Stepwise changes to a nanobody against a DUF1798 family protein

The target is a DUF1798 family protein from Bacillaceae: MYTELLANTKMLKDLCDQSLKRLEDIKESELNEVDFYKEVKPFVDDTMAIADKWRELAIFWINKEFPKNLHPNQIDATHENIQHISIQSFYQDTKVKRFKNMYESIQYVLDNILVKVTTPN

Starting nanobody, numbered sequentially like the target: EVQLVESGGGLVQPGGSLTLSCAASGSTSSIFLMAWYRQAPGKKRELVAGILRSGVTTYMDSVKGRFTISRDNAKNSVYLQMNSLRAEDTAVYYCAAGLYGSLTPDYWGQGTLVTVSS

Backbone model:
Amino acid sequence: MYTELLANTKMLKDLCDQSLKRLEDIKESELNEVDFYKEVKPFVDDTMAIADKWRELAIFWINKEFPKNLHPNQIDATHENIQHISIQSFYQDTKVKRFKNMYESIQYVLDNILVKVTTPN
Amino acid sequence: EVQLVESGGGLVQPGGSLTLSCAASGSTSSIFLMAWYRQAPGKKRELVAGILRSGVTTYMDSVKGRFTISRDNAKNSVYLQMNSLRAEDTAVYYCAAGLYGSLTPDYWGQGTLVTVSS
Repeated sequence: MYTELLANTKMLKDLCDQSLKRLEDIKESELNEVDFYKEVKPFVDDTMAIADKWRELAIFWINKEFPKNLHPNQIDATHENIQHISIQSFYQDTKVKRFKNMYESIQYVLDNILVKVTTPN
Repeated sequence: EVQLVESGGGLVQPGGSLTLSCAASGSTSSIFLMAWYRQAPGKKRELVAGILRSGVTTYMDSVKGRFTISRDNAKNSVYLQMNSLRAEDTAVYYCAAGLYGSLTPDYWGQGTLVTVSS
């Protein structure tokens, strides 16, 4: 149970890091063409499969262990933000400041889970 | 339910090559992760290589550059090409599958023995 929560949490952190790097790389380019079916859809589908399972596991963990300062609505919000940045990372017109705010919010919740699962009381 | 059947194990000399195959059957539409694990005598079962539905792969450090995992989604099959085999690669190799969103296996095959020996 918690082994899979940790695995999915760590992978989501990495996928979000990949998303930020992709957007940064795209912003340095004056023109981007992206193939939705070859590039966007496979990445987003994999990310959201992992995020869907993560949300289920995280909500179960919260309701069982009652970790301090973590609530199910933060999990749902993080799940939504992961989808947004995974898609938006492919497009040049994405607003970078708004994207980075979502990225930091995601990483904050994911880091909190990693700490609290690995140091249970 | 999902059933996994491995094949391709055997005896091979150091420096040799072997291809493992695994076919999945049953409720295969939900398979997200396919992977190869191995277990040597007296050791814990360890991930060798994994591949997601999209084709994204991961490898343990000791096999990088020597082993290649590949996947045929239409045949619900996964393959492990093992090159430059060493004695420490001797183990029972297990095919494994994870369901939608899982990065840990939900199903295991029976295993196939790979022996690397002179």

All structures and binding effects here are computed, not measured.

Round 1 tries V56->I + Y100->F + L103->V on the nanobody. V56 in CDR2 grazes target D46. In CDR3, Y100 lies against target A49 and hydrogen-bonds to target D52, while L103 covers target A7, N8, M11 and I50. In predicted binding, the variant is superior to the start and becomes the working design. I56 reaches target F43, F100 has no lasting contact, and V103 keeps the leucine's partners. Binder G101 loses a backbone hydrogen bond to target N8, but binder T57 and T58 gain bonds to target Q18 and D14. Better seating of CDR2 may outweigh the losses in CDR3.

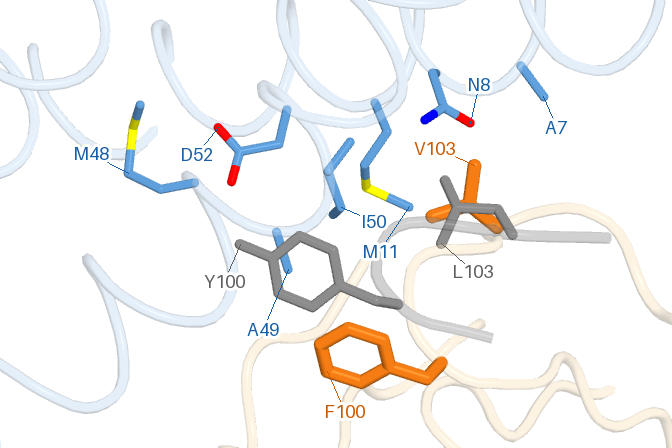
L103->V and Y100->F, old side chains gray and new ones orange, with target residues including M11, I50 and D52 in blue. These views use one predicted model apiece and draw its polar contacts as dashes; some don't hold up in repeat predictions, and the text doesn't count them.

Round 2 tries V103->L + T104->I + D106->E. V103 sits on the target patch around M11, T104 touches target E4, and D106 has no regular partner. Grafting these onto the working design loosens its predicted grip. L103 lacks the contact with target I50, while I104 stays on target E4 and E106 remains free. These small differences do not single out a cause.

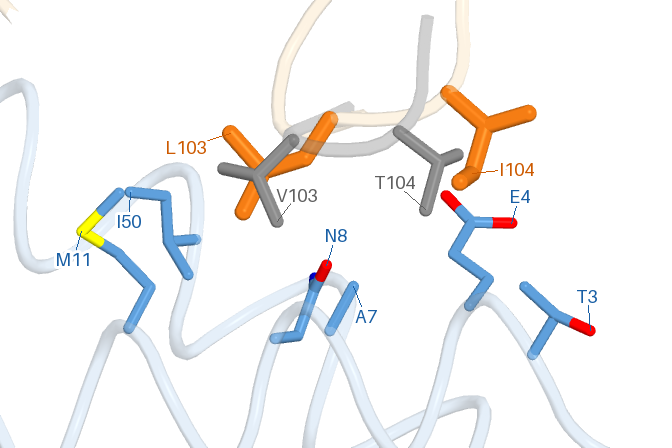
V103->L and T104->I beside target E4, A7, M11 and I50.

Round 3 tries S54->V + G101->H. S54 rests on target P42 and D46, hydrogen-bonding to the aspartate through both backbone and side chain. G101 skims target N8, A49, I50 and K53. Computed against the working design, the outcome is strongly negative for binding. No reliable bound arrangement emerges. Valine lacks the hydroxyl that bonds to target D46, a plausible cost, and histidine may add crowding.

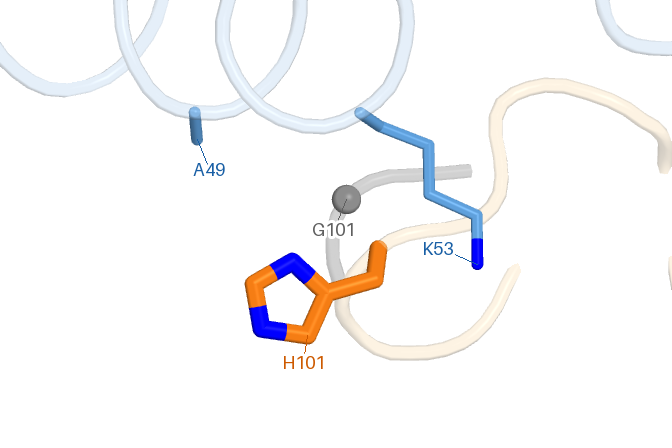
G101->H laid onto the earlier pose, near target A49 and K53.

Round 4 tries L52->T + I56->S + G101->F. L52 leans on target D46 and I56 on target F43, while G101 only brushes the surface. Applied together, the changes yield a much looser predicted binder. The complex cannot be modelled with confidence. Two small polar residues probably strip hydrophobic packing from CDR2, and a phenyl ring may not fit where glycine sits.

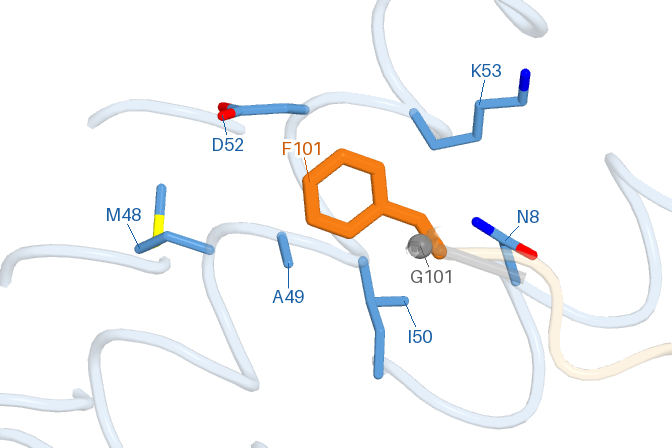
G101->F overlaid on the earlier pose, among target N8, A49, I50 and K53.

Round 5 tries S54->Y + V103->Y, replacing the serine bonded to target D46 and the valine on target A7, N8, M11 and I50. The pair seems unfavorable to modelled binding. Y54 keeps the backbone bond to target D46 but not the side-chain one. Y103 gains a backbone bond to target N8 but leaves I50, and binder T58 releases target D14. New contacts from binder G101 and S102 apparently do not compensate.

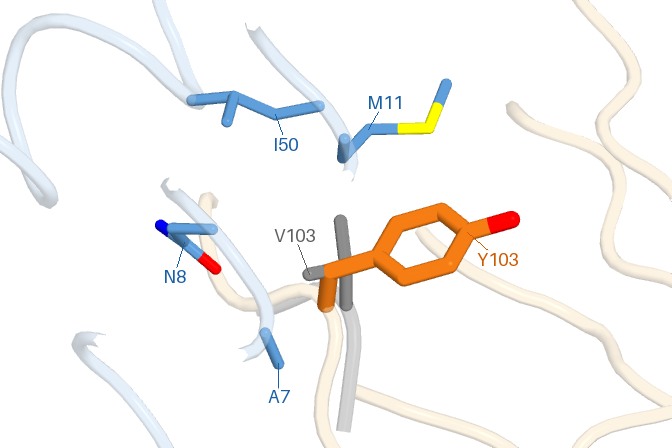
V103->Y with target A7, N8, M11 and I50.

Round 6 tries R53->H + S102->I. R53 forms a salt bridge with target D46, and S102 just reaches target E4. Against the target, the variant is predicted to perform far worse than the working design. H53 hardly meets target D46, binder S54 stops packing against it, and I102 gains nothing. Histidine is shorter than arginine and mostly neutral, so the lost charge pair is the likely cost.

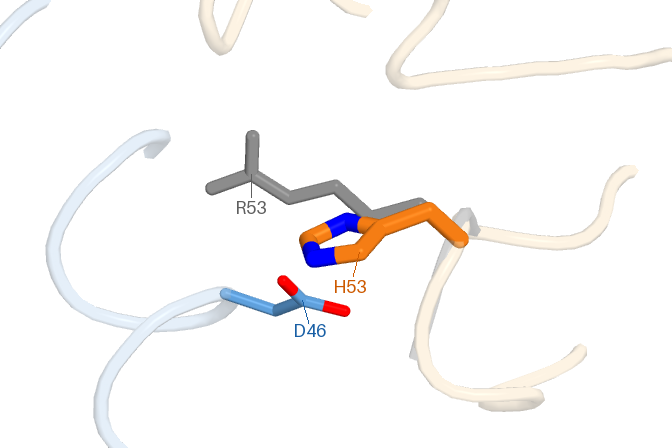
R53->H next to target D46.

Round 7 tries R53->S + S54->M + V103->I. R53 and S54 both hold target D46, and V103 occupies the target's M11 patch. For binding, the changes make the nanobody inferior to the working design in the prediction. S53 trades the salt bridge for a hydrogen bond, M54 loses the hydroxyl bond, and I103 leaves target N8. Binder G55 and I56 gain backbone bonds to target D46 as those to target Q18 and D14 disappear, suggesting that CDR2 shifts at the expense of its far end.

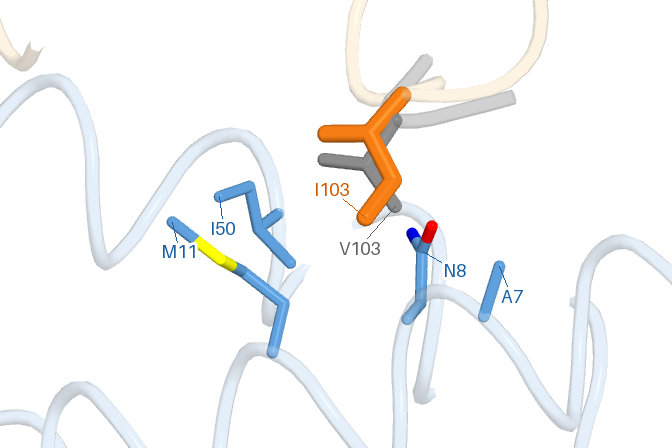
V103->I among target A7, N8, M11 and I50.

Round 8 tries G101->N + T104->N. G101 has only glancing contacts around target A49, and T104 lies on target E4. Grafting in both asparagines improves the predicted grip, and this becomes the working design. N101 settles against target A49 and N104 stays on target E4, although binder S54 packs less against target D46. A modest side chain at 101 may fill space that glycine leaves empty, but neither change is tested alone.

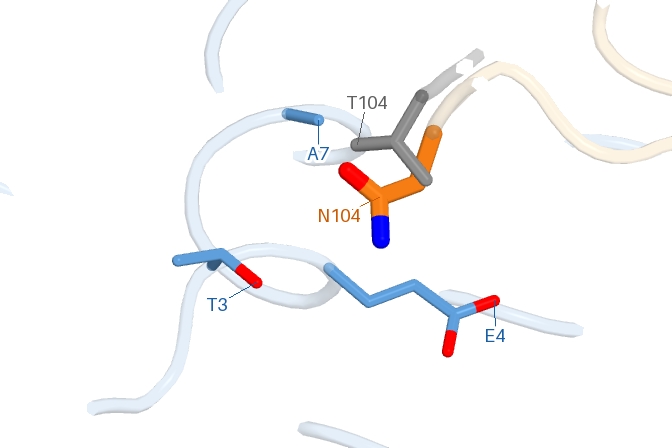
T104->N beside target T3, E4 and A7.

Round 9 tries R53->T + I56->V + N104->S, at residues touching target D46, F43 and E4 respectively. The computed outcome is strongly negative for binding relative to the working design. V56 and S104 keep those partners, but T53 scarcely reaches target D46. Losing the salt bridge is again the likeliest explanation.

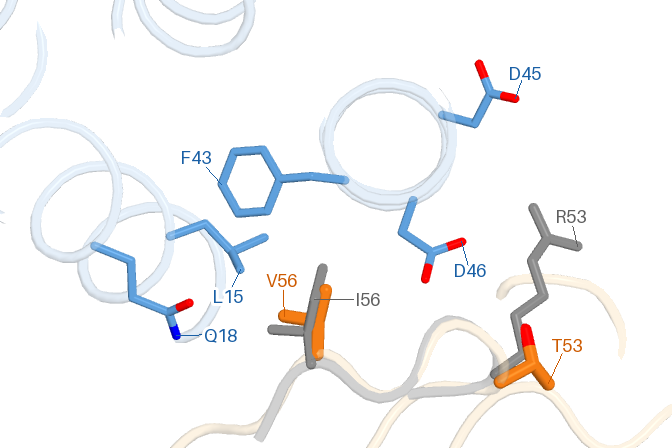
I56->V and R53->T with target L15, Q18, F43 and D46.

Round 10 tries R53->N + T58->H. R53 pairs with target D46, while T58 rests on target M11 and hydrogen-bonds to target D14. These changes are expected to yield a much looser binder. H58 preserves the threonine's contacts and adds packing on target D14, whereas N53 only grazes target D46. Binder I56 now touches that aspartate, but a nonpolar contact is probably a poor substitute for a positive charge.

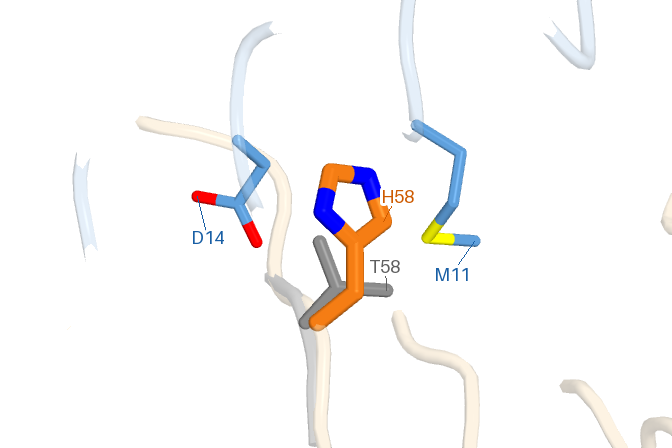
T58->H next to target M11 and D14.

Round 11 tries L52->R + R53->Y + I56->F. L52 now lies against target D46 and I50, R53 bridges to target D46, and I56 meets target F43. In the working design, the set appears highly unfavorable to predicted binding. The nanobody finds no convincing placement. Arginine at 52 apparently cannot stand in for the one at 53, at least with two new aromatic rings in the loop.

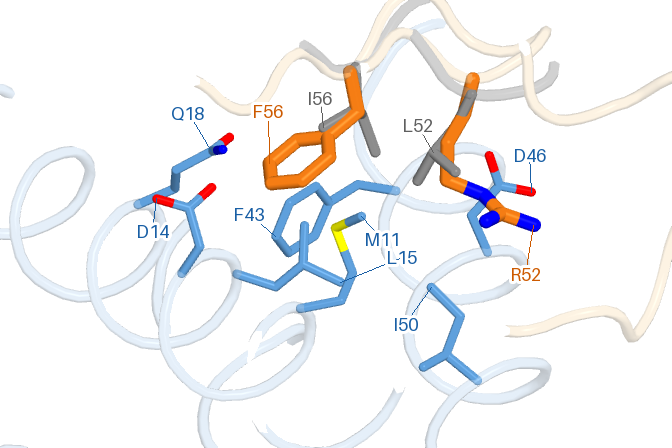
L52->R and I56->F laid onto the earlier pose, near target M11, F43, D46 and I50.

Round 12 tries F32->W + I56->L + S102->I. F32 in CDR1 spans target D46, A49 and I50, I56 contacts target F43, and S102 brushes target E4. In the calculation, this variant performs far worse than the working design. Its position is too uncertain to assign contacts. Tryptophan may be too large for the phenylalanine's site, though the other changes could contribute.

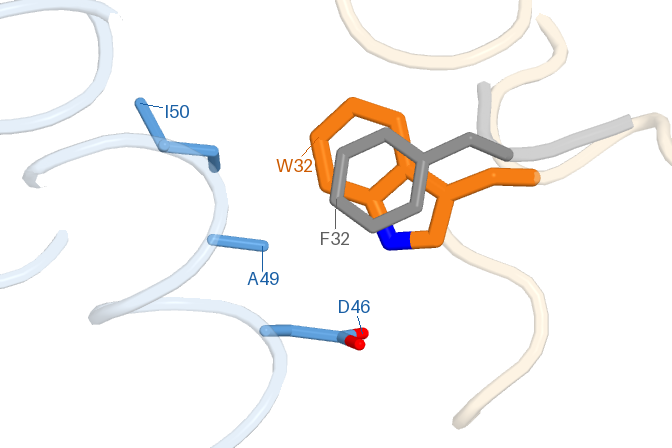
F32->W overlaid on the earlier pose, with target D46, A49 and I50.

Round 13 tries L52->I + I56->V + N104->D. L52 touches target D46 and I50, I56 target F43, and N104 target E4. In expected binding, the result is far inferior to the working design, with no trustworthy complex to inspect. Aspartate may repel target E4, and the altered branching and length in CDR2 may spoil a close fit.

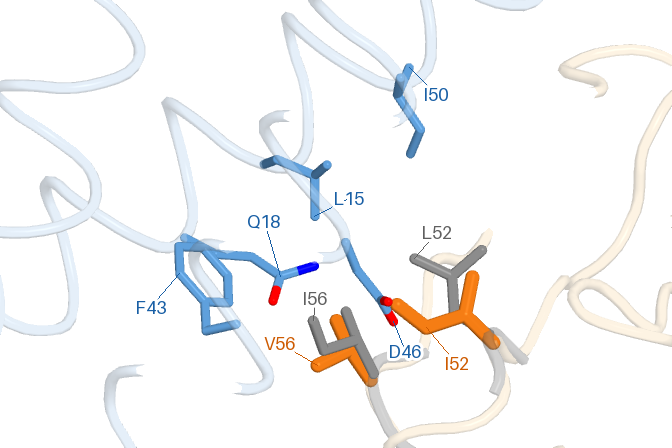
I56->V and L52->I placed on the earlier pose, near target L15, F43, D46 and I50.

Round 14 tries F32->M + S54->Y + N104->T. F32 covers target D46, A49 and I50, S54 touches target P42 and bonds to D46, and N104 meets target E4. Grafting these in greatly loosens the modelled grip. No dependable binding geometry results. Removing both the ring at 32 and the serine hydroxyl plausibly weakens the cluster around target D46.

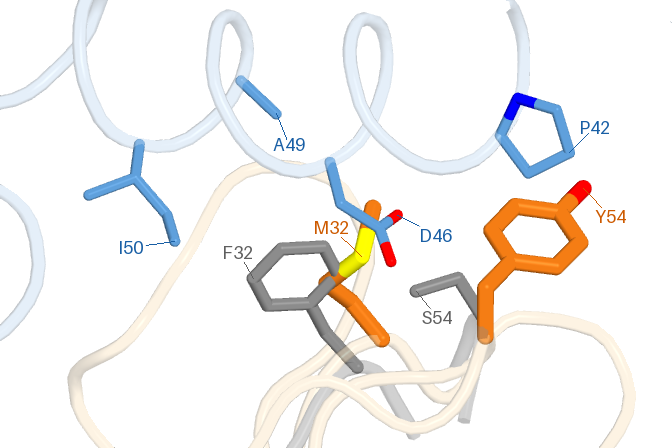
S54->Y and F32->M with target P42, D46, A49 and I50.

Round 15 tries F100->D + V103->L + N104->I. F100 has no stable partner, V103 covers target A7, N8, M11 and I50, and N104 touches target E4. The computed outcome is positive for binding, and the variant becomes the working design. D100 makes a backbone hydrogen bond to target K53, L103 retains the valine's partners, and I104 spans target T3 and E4. An acid near that lysine and broader packing at 104 may both help. L103 and I104 also appear in the losing variant of round 2, so their value may depend on their neighbours.

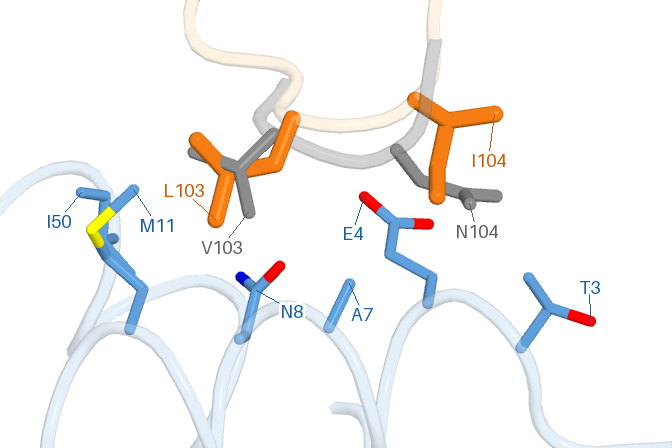
V103->L and N104->I beside target T3, E4, M11 and I50.

Round 16 tries R53->F + L103->K, replacing the arginine paired with target D46 and the leucine on the target's M11 patch. Together they yield a much looser predicted binder, with no credible docked position. Phenylalanine cannot form the salt bridge, and lysine brings charge to a largely nonpolar patch, so either could be responsible.

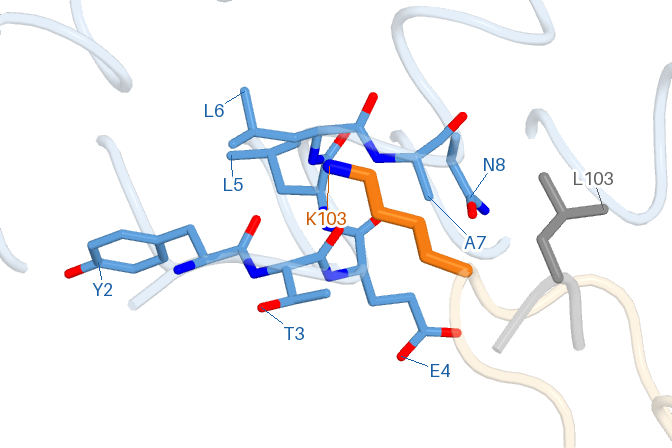
L103->K laid onto the earlier pose, beside target residues Y2 through N8.

Round 17 tries S54->T + T58->V. S54 hydrogen-bonds to target D46, while T58 lies on target M11 and bonds to target D14. The pair seems strongly unfavorable to computed binding. T54 keeps the serine's contacts, and V58 stays on target M11 but cannot bond to D14. Target D46 also loses binder F32 and gains binder I56. The missing hydroxyl at 58 is a likely cost, though the extra methyl at 54 may disturb nearby packing.

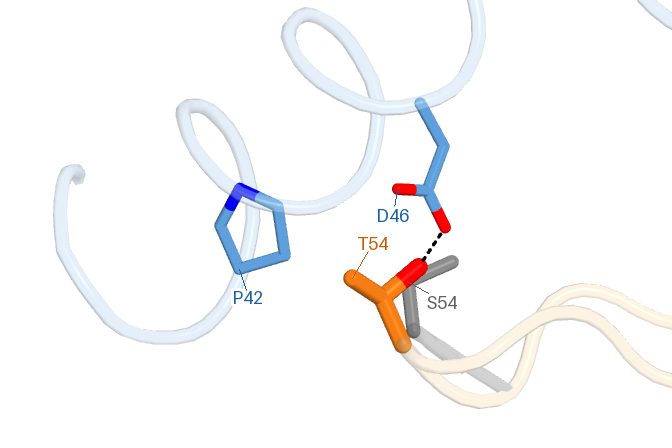
S54->T next to target P42 and D46.

Round 18 tries R53->K + T57->P + N101->H. R53 pairs with target D46, T57 has a backbone bond to target Q18, and N101 rests on target A49. The variant is predicted to perform worse than the working design. P57 and H101 keep those contacts, but the new lysine hardly reaches target D46. This suggests that arginine's reach and forked tip matter as well as its charge.

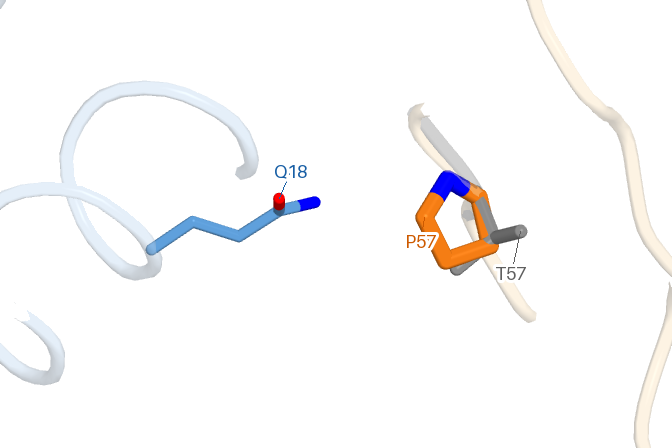
T57->P beside target Q18.

The best design is that of round 15, predicted to bind far better than the start. It carries V56->I + Y100->D + G101->N + T104->I, with leucine restored at 103.

Final sequence: EVQLVESGGGLVQPGGSLTLSCAASGSTSSIFLMAWYRQAPGKKRELVAGILRSGITTYMDSVKGRFTISRDNAKNSVYLQMNSLRAEDTAVYYCAAGLDNSLIPDYWGQGTLVTVSS

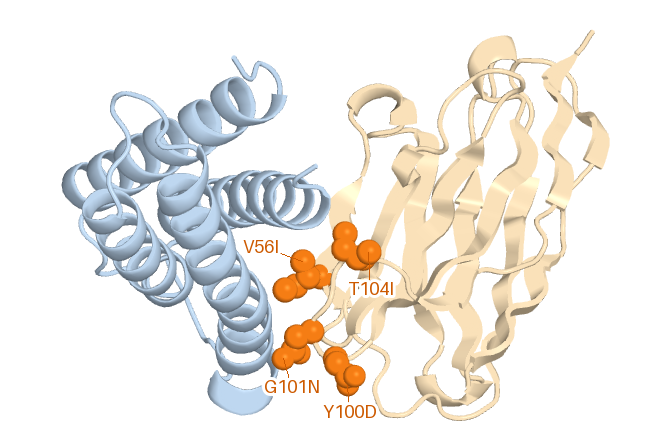
The whole final complex, with the target pale blue, the binder pale orange and side chains that differ from the start as orange spheres.

On this helical surface, the predictions favor a binder that surrounds target D46, with F32 and L52 for packing, R53 for a salt bridge and S54 for hydrogen bonds. Further along CDR2, they favor isoleucine at 56 against target L15 and F43, a backbone bond from 57 to target Q18, and threonine at 58 bonding to target D14. In CDR3, the preferred combination puts aspartate at 100 by target K53, asparagine at 101 on target A49, leucine or valine at 103 on target A7, N8, M11 and I50, and isoleucine at 104 over target T3 and E4.

The predictions argue against replacing binder F32, L52, R53 or S54, losing the bond to target D14, placing rings at 101, or putting tyrosine or lysine at 103. Because the changes all come in groups, these preferences are inferences, best supported at binder positions 53 and 54, where varied replacements consistently accompany weaker predicted binding.